The target is a bacteriocin immunity protein from Streptococcus.

Target sequence: MPQSKNEQDKKVLSVVQELSQLLIGYKYDEAWGKAGELSGLLKNTESLTLPSYMLDMLKQHLKSYYYQQEQVNKSHKAQLAIGHKLEDFQ

Starting nanobody sequence: EVQLVESGGGVVQPGRSLRLSCAASGFTFSNASMHWVRQAPGKGLEWIGNINALDFTSYNPSLKSLVTISRDDSTNTLYLQMNSLRAEDTAIYYCARNGGYSPRLEYWGKGTLVTVSS

Predicted complex (target, then binder):
């Protein structure tokens, strides 16, 4: 097994730990960036040797995270969320 | 600096299909959730849909059967496929990115014009 596979496993676990600490600390914008980073890493599962049950669990957590963010979008009026840049189009 | 550049717009006949592209730079595209939004003449902004960093898509229910959003992380490009175009699809089409956890779209391209006309 190449050392790069072990290094990528460690990267995933490190990003998960950082994401968890950011969420515990209520640092939601930083957590958003970290969740995007984790998502990008999990798309390239060929380079990962973590157990499949763990990868599935992480993907389900991210799906729930993105779903919750999408529910926040729906609870805001669509014009308000998009109209943040309204002067750029008027 | 974040840059989003839409392309592929133009004049197209009703019933035809059109694929728009959005070239992204200045950020890690593969980590981002990306959106398409349009604005028809004299109308407000209309959200088309999004694609997140795990490639899951969500669509405006009124447009769901007519559009497909995809991405190519190797070329930092976002796509919008539109089928069975109608005159009411005439609009400026924008790609956009979330700035953070908030649902606000903080980064926008300048748009590409699609005119559906016989």
């Amino acid at each position: 097994m190449p050392q790069s596979k072990n290094e990528q496993d460690k990267k995933v676990l490190s990003v998960v730990q950082e994401l968890s600490q950011l969420l515990i600390g209520y640092k939601y914008d930083e957590a958003w960036g970290k969740a995007g980073e984790l998502s990008g890493l999990l798309k390239n599962t060929e380079s990962l040797t973590l157990p499949s049950y763990m990868l599935d669990m992480l993907k389900q957590h991210l799906k729930s995270y993105y779903y919750q963010q999408e529910q926040v979008n729906k609870s805001h009026k669509a014009q308000l969320a998009i109209g943040h840049k309204l002067e750029d189009f008027q | 600096e974040v840059q989003l550049v839409e392309s592929g717009g133009g004049v197209v006949q009703p019933g035809r299909s059109l694929r728009l592209s959005c070239a992204a730079s200045g950020f890690t595209f593969s980590n981002a959730s990306m959106h398409w939004v349009r604005q028809a003449p004299g109308k407000g902004l209309e959200w088309i849909g999004n694609i997140n960093a795990l490639d899951f898509t969500s669509y405006n229910p009124s447009l769901k059967s007519l559009v497909t959003i995809s991405r190519d992380d190797s070329t930092n490009t976002l796509y919008l496929q539109m089928n069975s175009l109608r005159a009411e699809d005439t609009a400026i089409y924008y790609c956009a990115r979330n700035g953070g956890y908030s649902p606000r779209l903080e980064y926008w391209g300048k748009g590409t014009l699609v005119t559906v006309s016989s």

Every structure and every effect on binding described here is a computed prediction, not a measurement.

## Design 1: H35W, N52Y, G100K

The binder's H35, in CDR1, has no steady contact with the target. N52 in CDR2 rests against target Y66, and G100 in CDR3 makes a backbone hydrogen bond to target W32.

In the prediction, this variant looks like a better binder than the starting design, and it becomes the incumbent, the design that further swaps build on. The pose shifts. W35 meets target E70 and N73, while Y52 lies against target Y66 and Y67 and hydrogen-bonds to E70 and the Y66 backbone. K100 only grazes target W32 and G33. The larger aromatic rings plausibly fill empty space, though no swap can be credited alone.

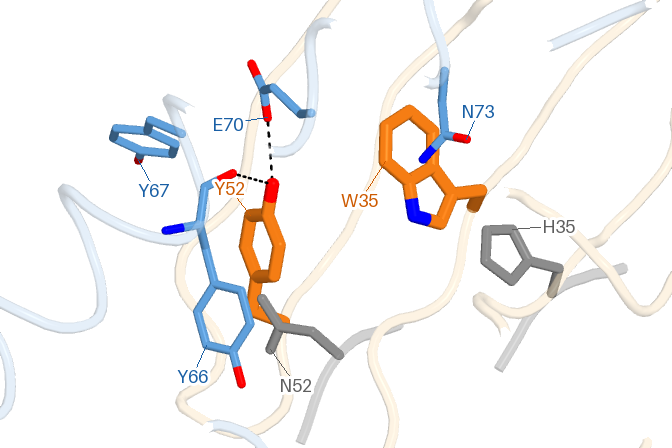
N52Y and H35W beside target Y66, Y67, E70 and N73, with old side chains in gray, new ones in orange and target residues in blue. In every panel, a dashed line is a polar contact in that particular model; the text follows the consensus of the predictions, so the two can differ.

## Design 2: S58G, G99S, R104K

S58 in CDR2 touches target Y67 and hydrogen-bonds to E70. In CDR3, the G99 backbone bonds to target W32, and R104 leans on target V72.

With these swaps, predicted binding appears greatly diminished. The nanobody has no reliable placement, so there are no new contacts to read. Glycine cannot supply the hydroxyl of S58, and serine may restrict the loop at position 99, but either cause is a guess.

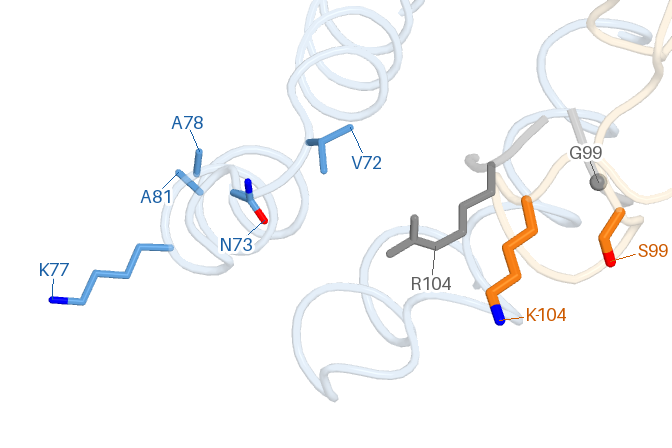
R104K and G99S, shown with target V72, N73 and K77.

## Design 3: A32Y, T57I, R104Y

The binder's A32, in CDR1, has no lasting target contact. T57 in CDR2 bonds through its backbone to target Y67, and R104 sits against target V72.

These swaps are expected to lower affinity sharply, and no convincing complex emerges. Bulkier residues at 32 and 57 might distort their loops, or the arginine may be missed.

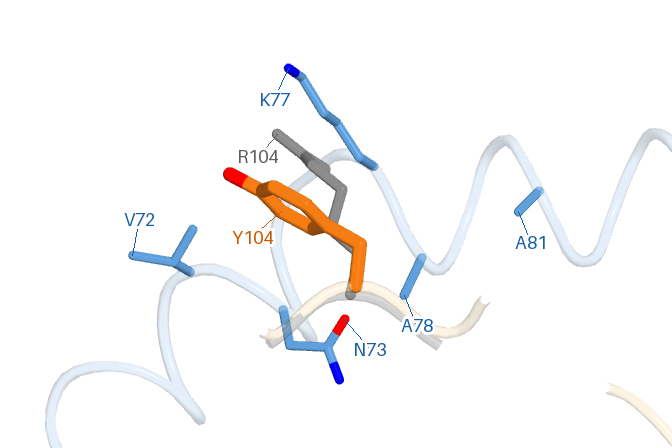
R104Y, shown with target V72, N73 and K77.

## Design 4: A53Q, K100S, R104N

The backbone of A53, in CDR2, hydrogen-bonds to target K43. In CDR3, K100 brushes target W32 and G33, and R104 contacts target V72.

The prediction for this trio: likely a far poorer binder than the incumbent. Its position on the target is uncertain. Glutamine may be too long for position 53, and CDR3 also gives up positive charge, but the effects cannot be separated.

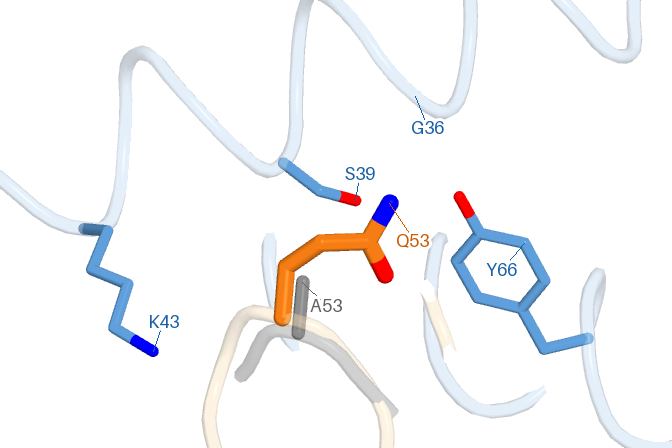
A53Q, shown with target G36, S39, K43 and Y66.

## Design 5: F56Y

F56, in CDR2, nestles against target K63, Y66 and Y67. The swap adds just a hydroxyl to its ring.

As modelled, the F56Y variant looks like a worse binder than the incumbent. Y56 keeps target K63 but loses the tyrosines. This patch, made of aromatic rings and the hydrocarbon stem of a lysine, probably cannot fit the polar hydroxyl without displacing the binder's ring.

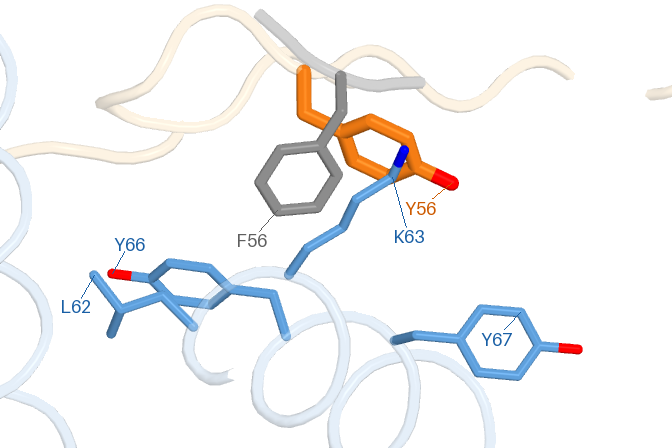
F56Y beside target L62, K63, Y66 and Y67.

## Design 6: K100W, S102A, R104Y

All three swaps fall in CDR3, where K100 skims target W32 and G33, S102 makes a backbone hydrogen bond to target W32, and R104 touches target V72.

In their presence, modelled binding appears much weaker, with no dependable pose. Two large aromatics may reshape the loop, though there are no contacts to confirm it.

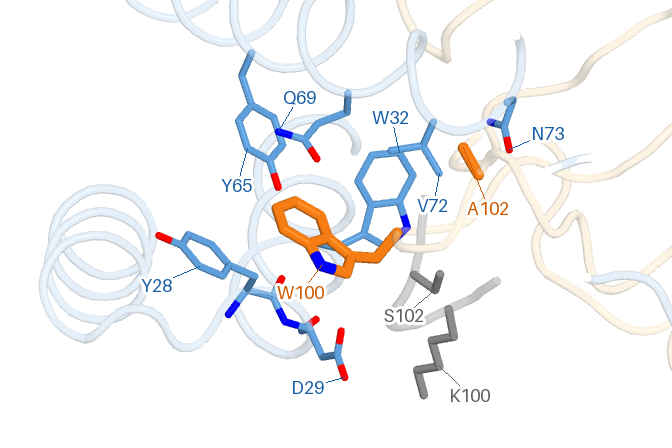
K100W and S102A, with the variant laid onto the earlier design's pose near target D29, W32, Q69 and N73.

## Design 7: N50Y, K100I, R104W

N50 in CDR2 just reaches target E70. K100 lightly touches target W32 and G33, and R104 rests on target V72.

This combination is expected to cut affinity severely, and the nanobody cannot be placed with confidence. Every design so far that replaces R104 has fared badly, even with lysine. That suggests the arginine matters, but other swaps have always come along.

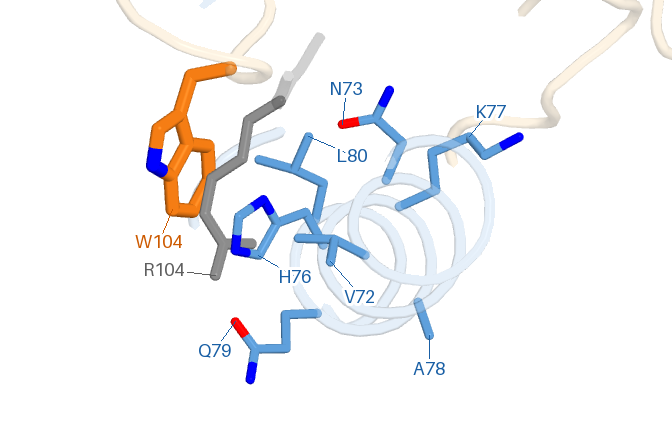
R104W, shown with target V72, H76, K77 and L80.

## Design 8: S102F

S102, in CDR3, hydrogen-bonds through its backbone to target W32. The swap trades a small polar side chain for a large nonpolar ring.

The forecast for S102F: likely on par with the incumbent, so serine stays. F102 lies against target W32 and N73, and binder S33 and Y52 also pick up W32. However, the backbone bond disappears, and binder L54 loses target L42. The gains and losses seem to cancel.

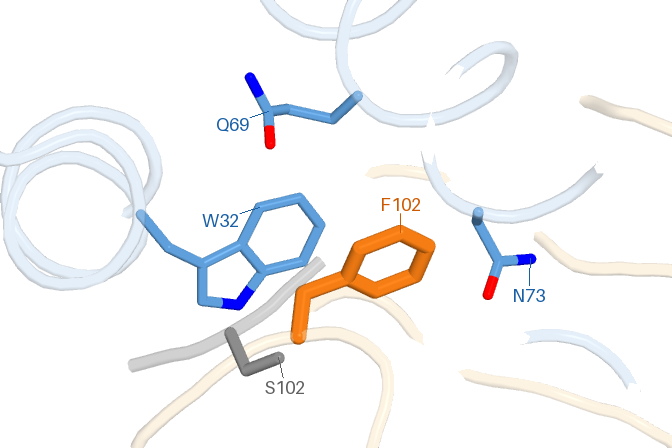
S102F beside target W32, Q69 and N73.

## Design 9: N31E, A53P, L105I

N31 in CDR1 grazes target G36 and G40. A53 in CDR2 has its backbone bond to target K43, and L105 in CDR3 both touches target N73 and makes a backbone bond to it.

This variant looks like a better binder in the prediction and becomes the new incumbent. E31 settles against target G36 and E37, and P53 against target S39 and Y66, while I105 only brushes target L80. In the binder's framework, D73 now presses against target K43, and R71 no longer holds its like charge near that lysine.

Proline may stiffen CDR2 in a useful shape, and less repulsion could help, but the gain belongs to the three swaps together.

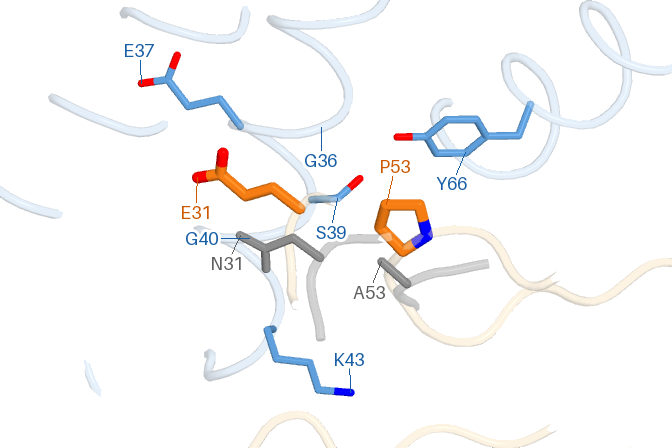
N31E and A53P beside target G36, E37, S39, K43 and Y66.

## Design 10: Y52N, F56L, Y101L

In CDR2, Y52 contacts target W32 and Y66 and hydrogen-bonds to E70, while F56 touches target K63. Y101 in CDR3 covers target D29 and G33.

With these swaps, computed binding appears drastically reduced, and no trustworthy pose remains. Removing three aromatic rings probably strips away too much packing surface, although the share of each is unknown.

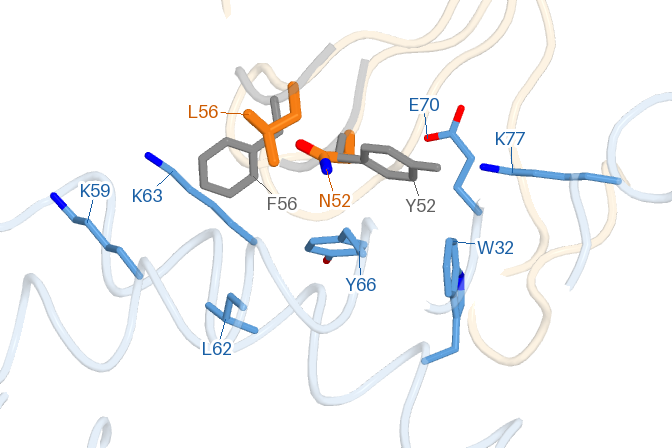
Y52N and F56L, shown with target W32, K63, Y66 and E70.

## Design 11: N50Y

This swap now comes alone. In the incumbent, N50 of CDR2 makes only glancing contact with target K77.

N50Y is expected to lower affinity for the target. The tyrosine does reach target E70, so the contacts do not explain the drop. Touching more of the target is no guarantee of a better design.

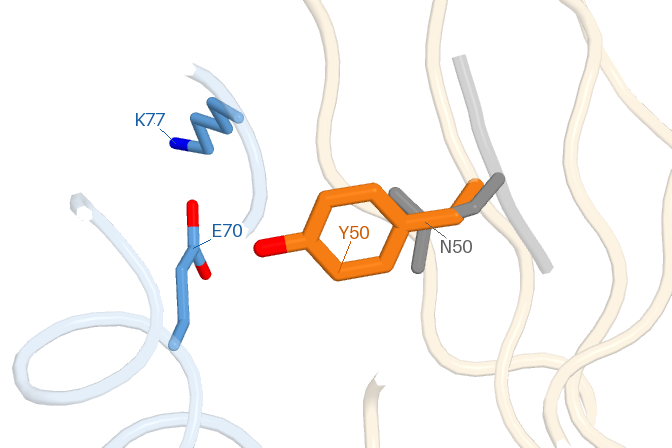
N50Y beside target E70 and K77.

## Design 12: N98D

N98, in CDR3, sits against target W32. Aspartate has nearly the same shape but carries a negative charge.

The prediction for N98D: likely a better binder than the incumbent, which it replaces. D98 still touches target W32, binder S33 joins it there, and framework W47 gains target K74. The charge may suit the nearby target K77 or help organize CDR3, but no salt bridge to D98 appears.

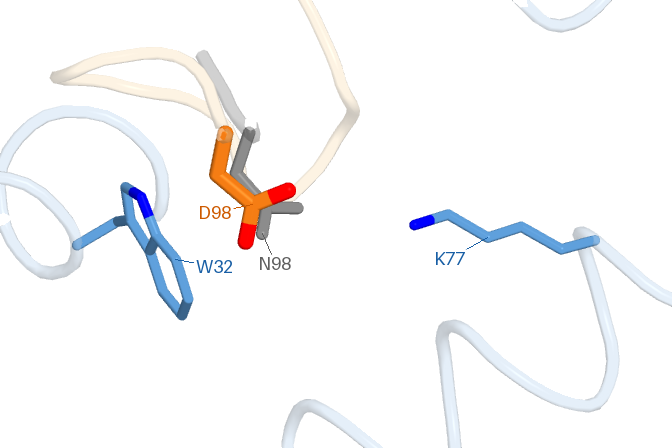
N98D beside target W32 and K77.

## Design 13: S33D, Y52F, F56H

S33 in CDR1 touches target W32. Y52 lies among target W32, Y66 and Y67 and bonds to E70, while F56 fits against target L62, K63, Y66 and Y67.

As modelled, this variant looks like a far worse binder than the incumbent, with no clear way to dock. Phenylalanine lacks the hydroxyl for target E70, and the other swaps put a charge and a polar ring against largely nonpolar surfaces. Any of these could contribute.

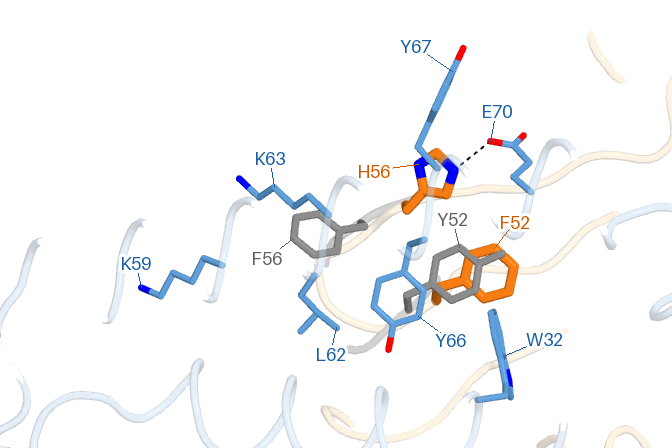
Y52F and F56H, shown with target W32, L62, K63, Y66, Y67 and E70.

## Design 14: D55E, S58M, I105V

In CDR2, D55 forms a salt bridge with target K43, and S58 hydrogen-bonds to target E70. I105 in CDR3 scarcely reaches target K77.

In the presence of these swaps, predicted binding appears diminished. E55 keeps the salt bridge, M58 touches target Y67 and E70 without the hydrogen bond, and V105 has no steady partner. Binder Y52 and T57 lose their hold on target Y67, and binder W47 loses target K74. Methionine crowding its neighbors is a plausible but unisolated cause.

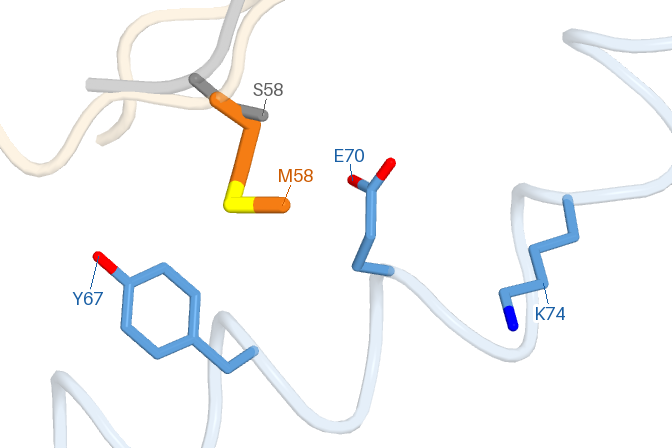
S58M beside target Y67, E70 and K74.

## Design 15: S33G

The binder's S33, in CDR1, rests against target W32. Glycine removes its side chain altogether.

S33G is expected to reduce affinity. The glycine makes no steady contact, binder W47 loses target K74, and binder Y101 loses target G33. The small serine probably both fills space beside the tryptophan and steadies the pose.

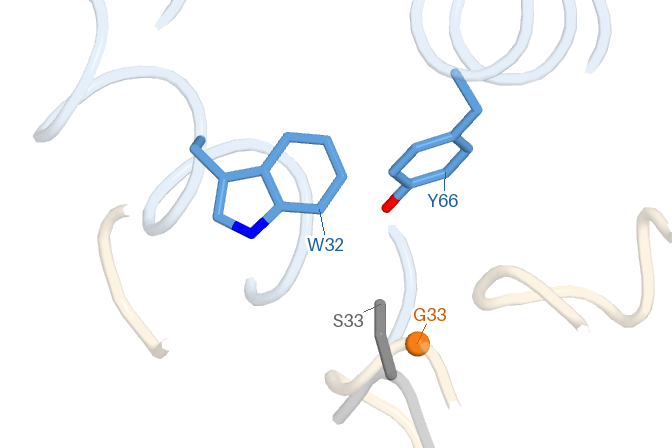
S33G beside target W32 and Y66.

## Design 16: D55Y, D98W, S102L

D55 in CDR2 pairs with the charge of target K43. In CDR3, D98 touches target W32, and the S102 backbone bonds to that same residue.

The forecast for this set: likely a much poorer binder than the incumbent. No credible pose is found. Tyrosine cannot keep the salt bridge, and tryptophan may overfill position 98. Bulk at 102 is a weaker suspect, since phenylalanine is tolerated there in design 8.

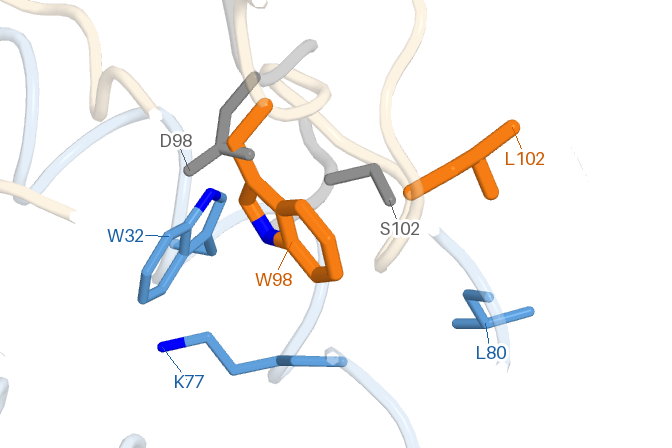
D98W and S102L, shown with target W32, K77 and L80.

## Design 17: K100V

K100, in CDR3, now shares a backbone-to-backbone hydrogen bond with target G33. Valine is shorter, branched and uncharged.

In the prediction, K100V looks like neither a better nor a worse binder than the incumbent, so lysine stays. The backbone bond survives, which probably explains why the side chain matters little here. Elsewhere, binder W35 and L45 gain target L80, L45 bonds to the backbone of target H84, and binder W47 loses target K74.

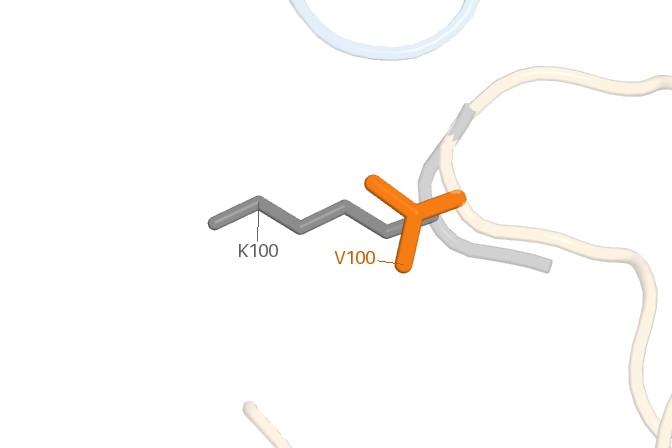
K100V, with no target residue close enough to be drawn.

## The final design

Design 12 is the best overall, carrying H35W, N52Y and G100K, then N31E, A53P and L105I, and finally N98D. It is predicted to bind far better than the start, with a confidently modelled interface.

Final sequence: EVQLVESGGGVVQPGRSLRLSCAASGFTFSEASMWWVRQAPGKGLEWIGNIYPLDFTSYNPSLKSLVTISRDDSTNTLYLQMNSLRAEDTAIYYCARDGKYSPRIEYWGKGTLVTVSS

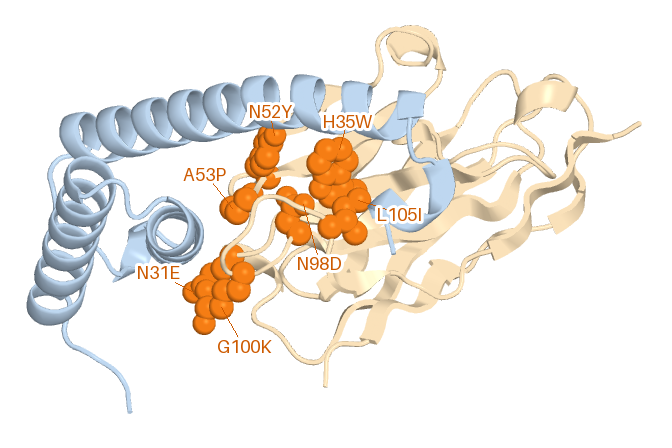
The whole final complex, with the target in pale blue, the binder in pale orange and side chains that differ from the start as orange spheres.

## What this target wants

The predictions favor a CDR2 that meets the target's aromatic surface with rings of its own. Binder Y52 spans target W32, Y66 and Y67 while bonding to E70, and P53 sits against target S39 and Y66. At binder position 56, phenylalanine suits the patch around target K63 better than tyrosine does. Polar partners flank this core: a small hydroxyl at 58 for target E70, and acids at 55 and framework position 73 for target K43.

Around target W32, the predictions favor compact binder side chains, with serine over glycine at 33 and aspartate over asparagine at 98. CDR3 holds this region largely by backbone bonds from positions 99, 100 and 102, and neither valine at 100 nor phenylalanine at 102 brings a gain.

The clearest swaps to avoid are F56Y, N50Y and S33G, each predicted to weaken binding on its own. Combined swaps also argue, less directly, against replacing binder R104, stripping out the interface aromatics or loading CDR3 with several bulky residues at once.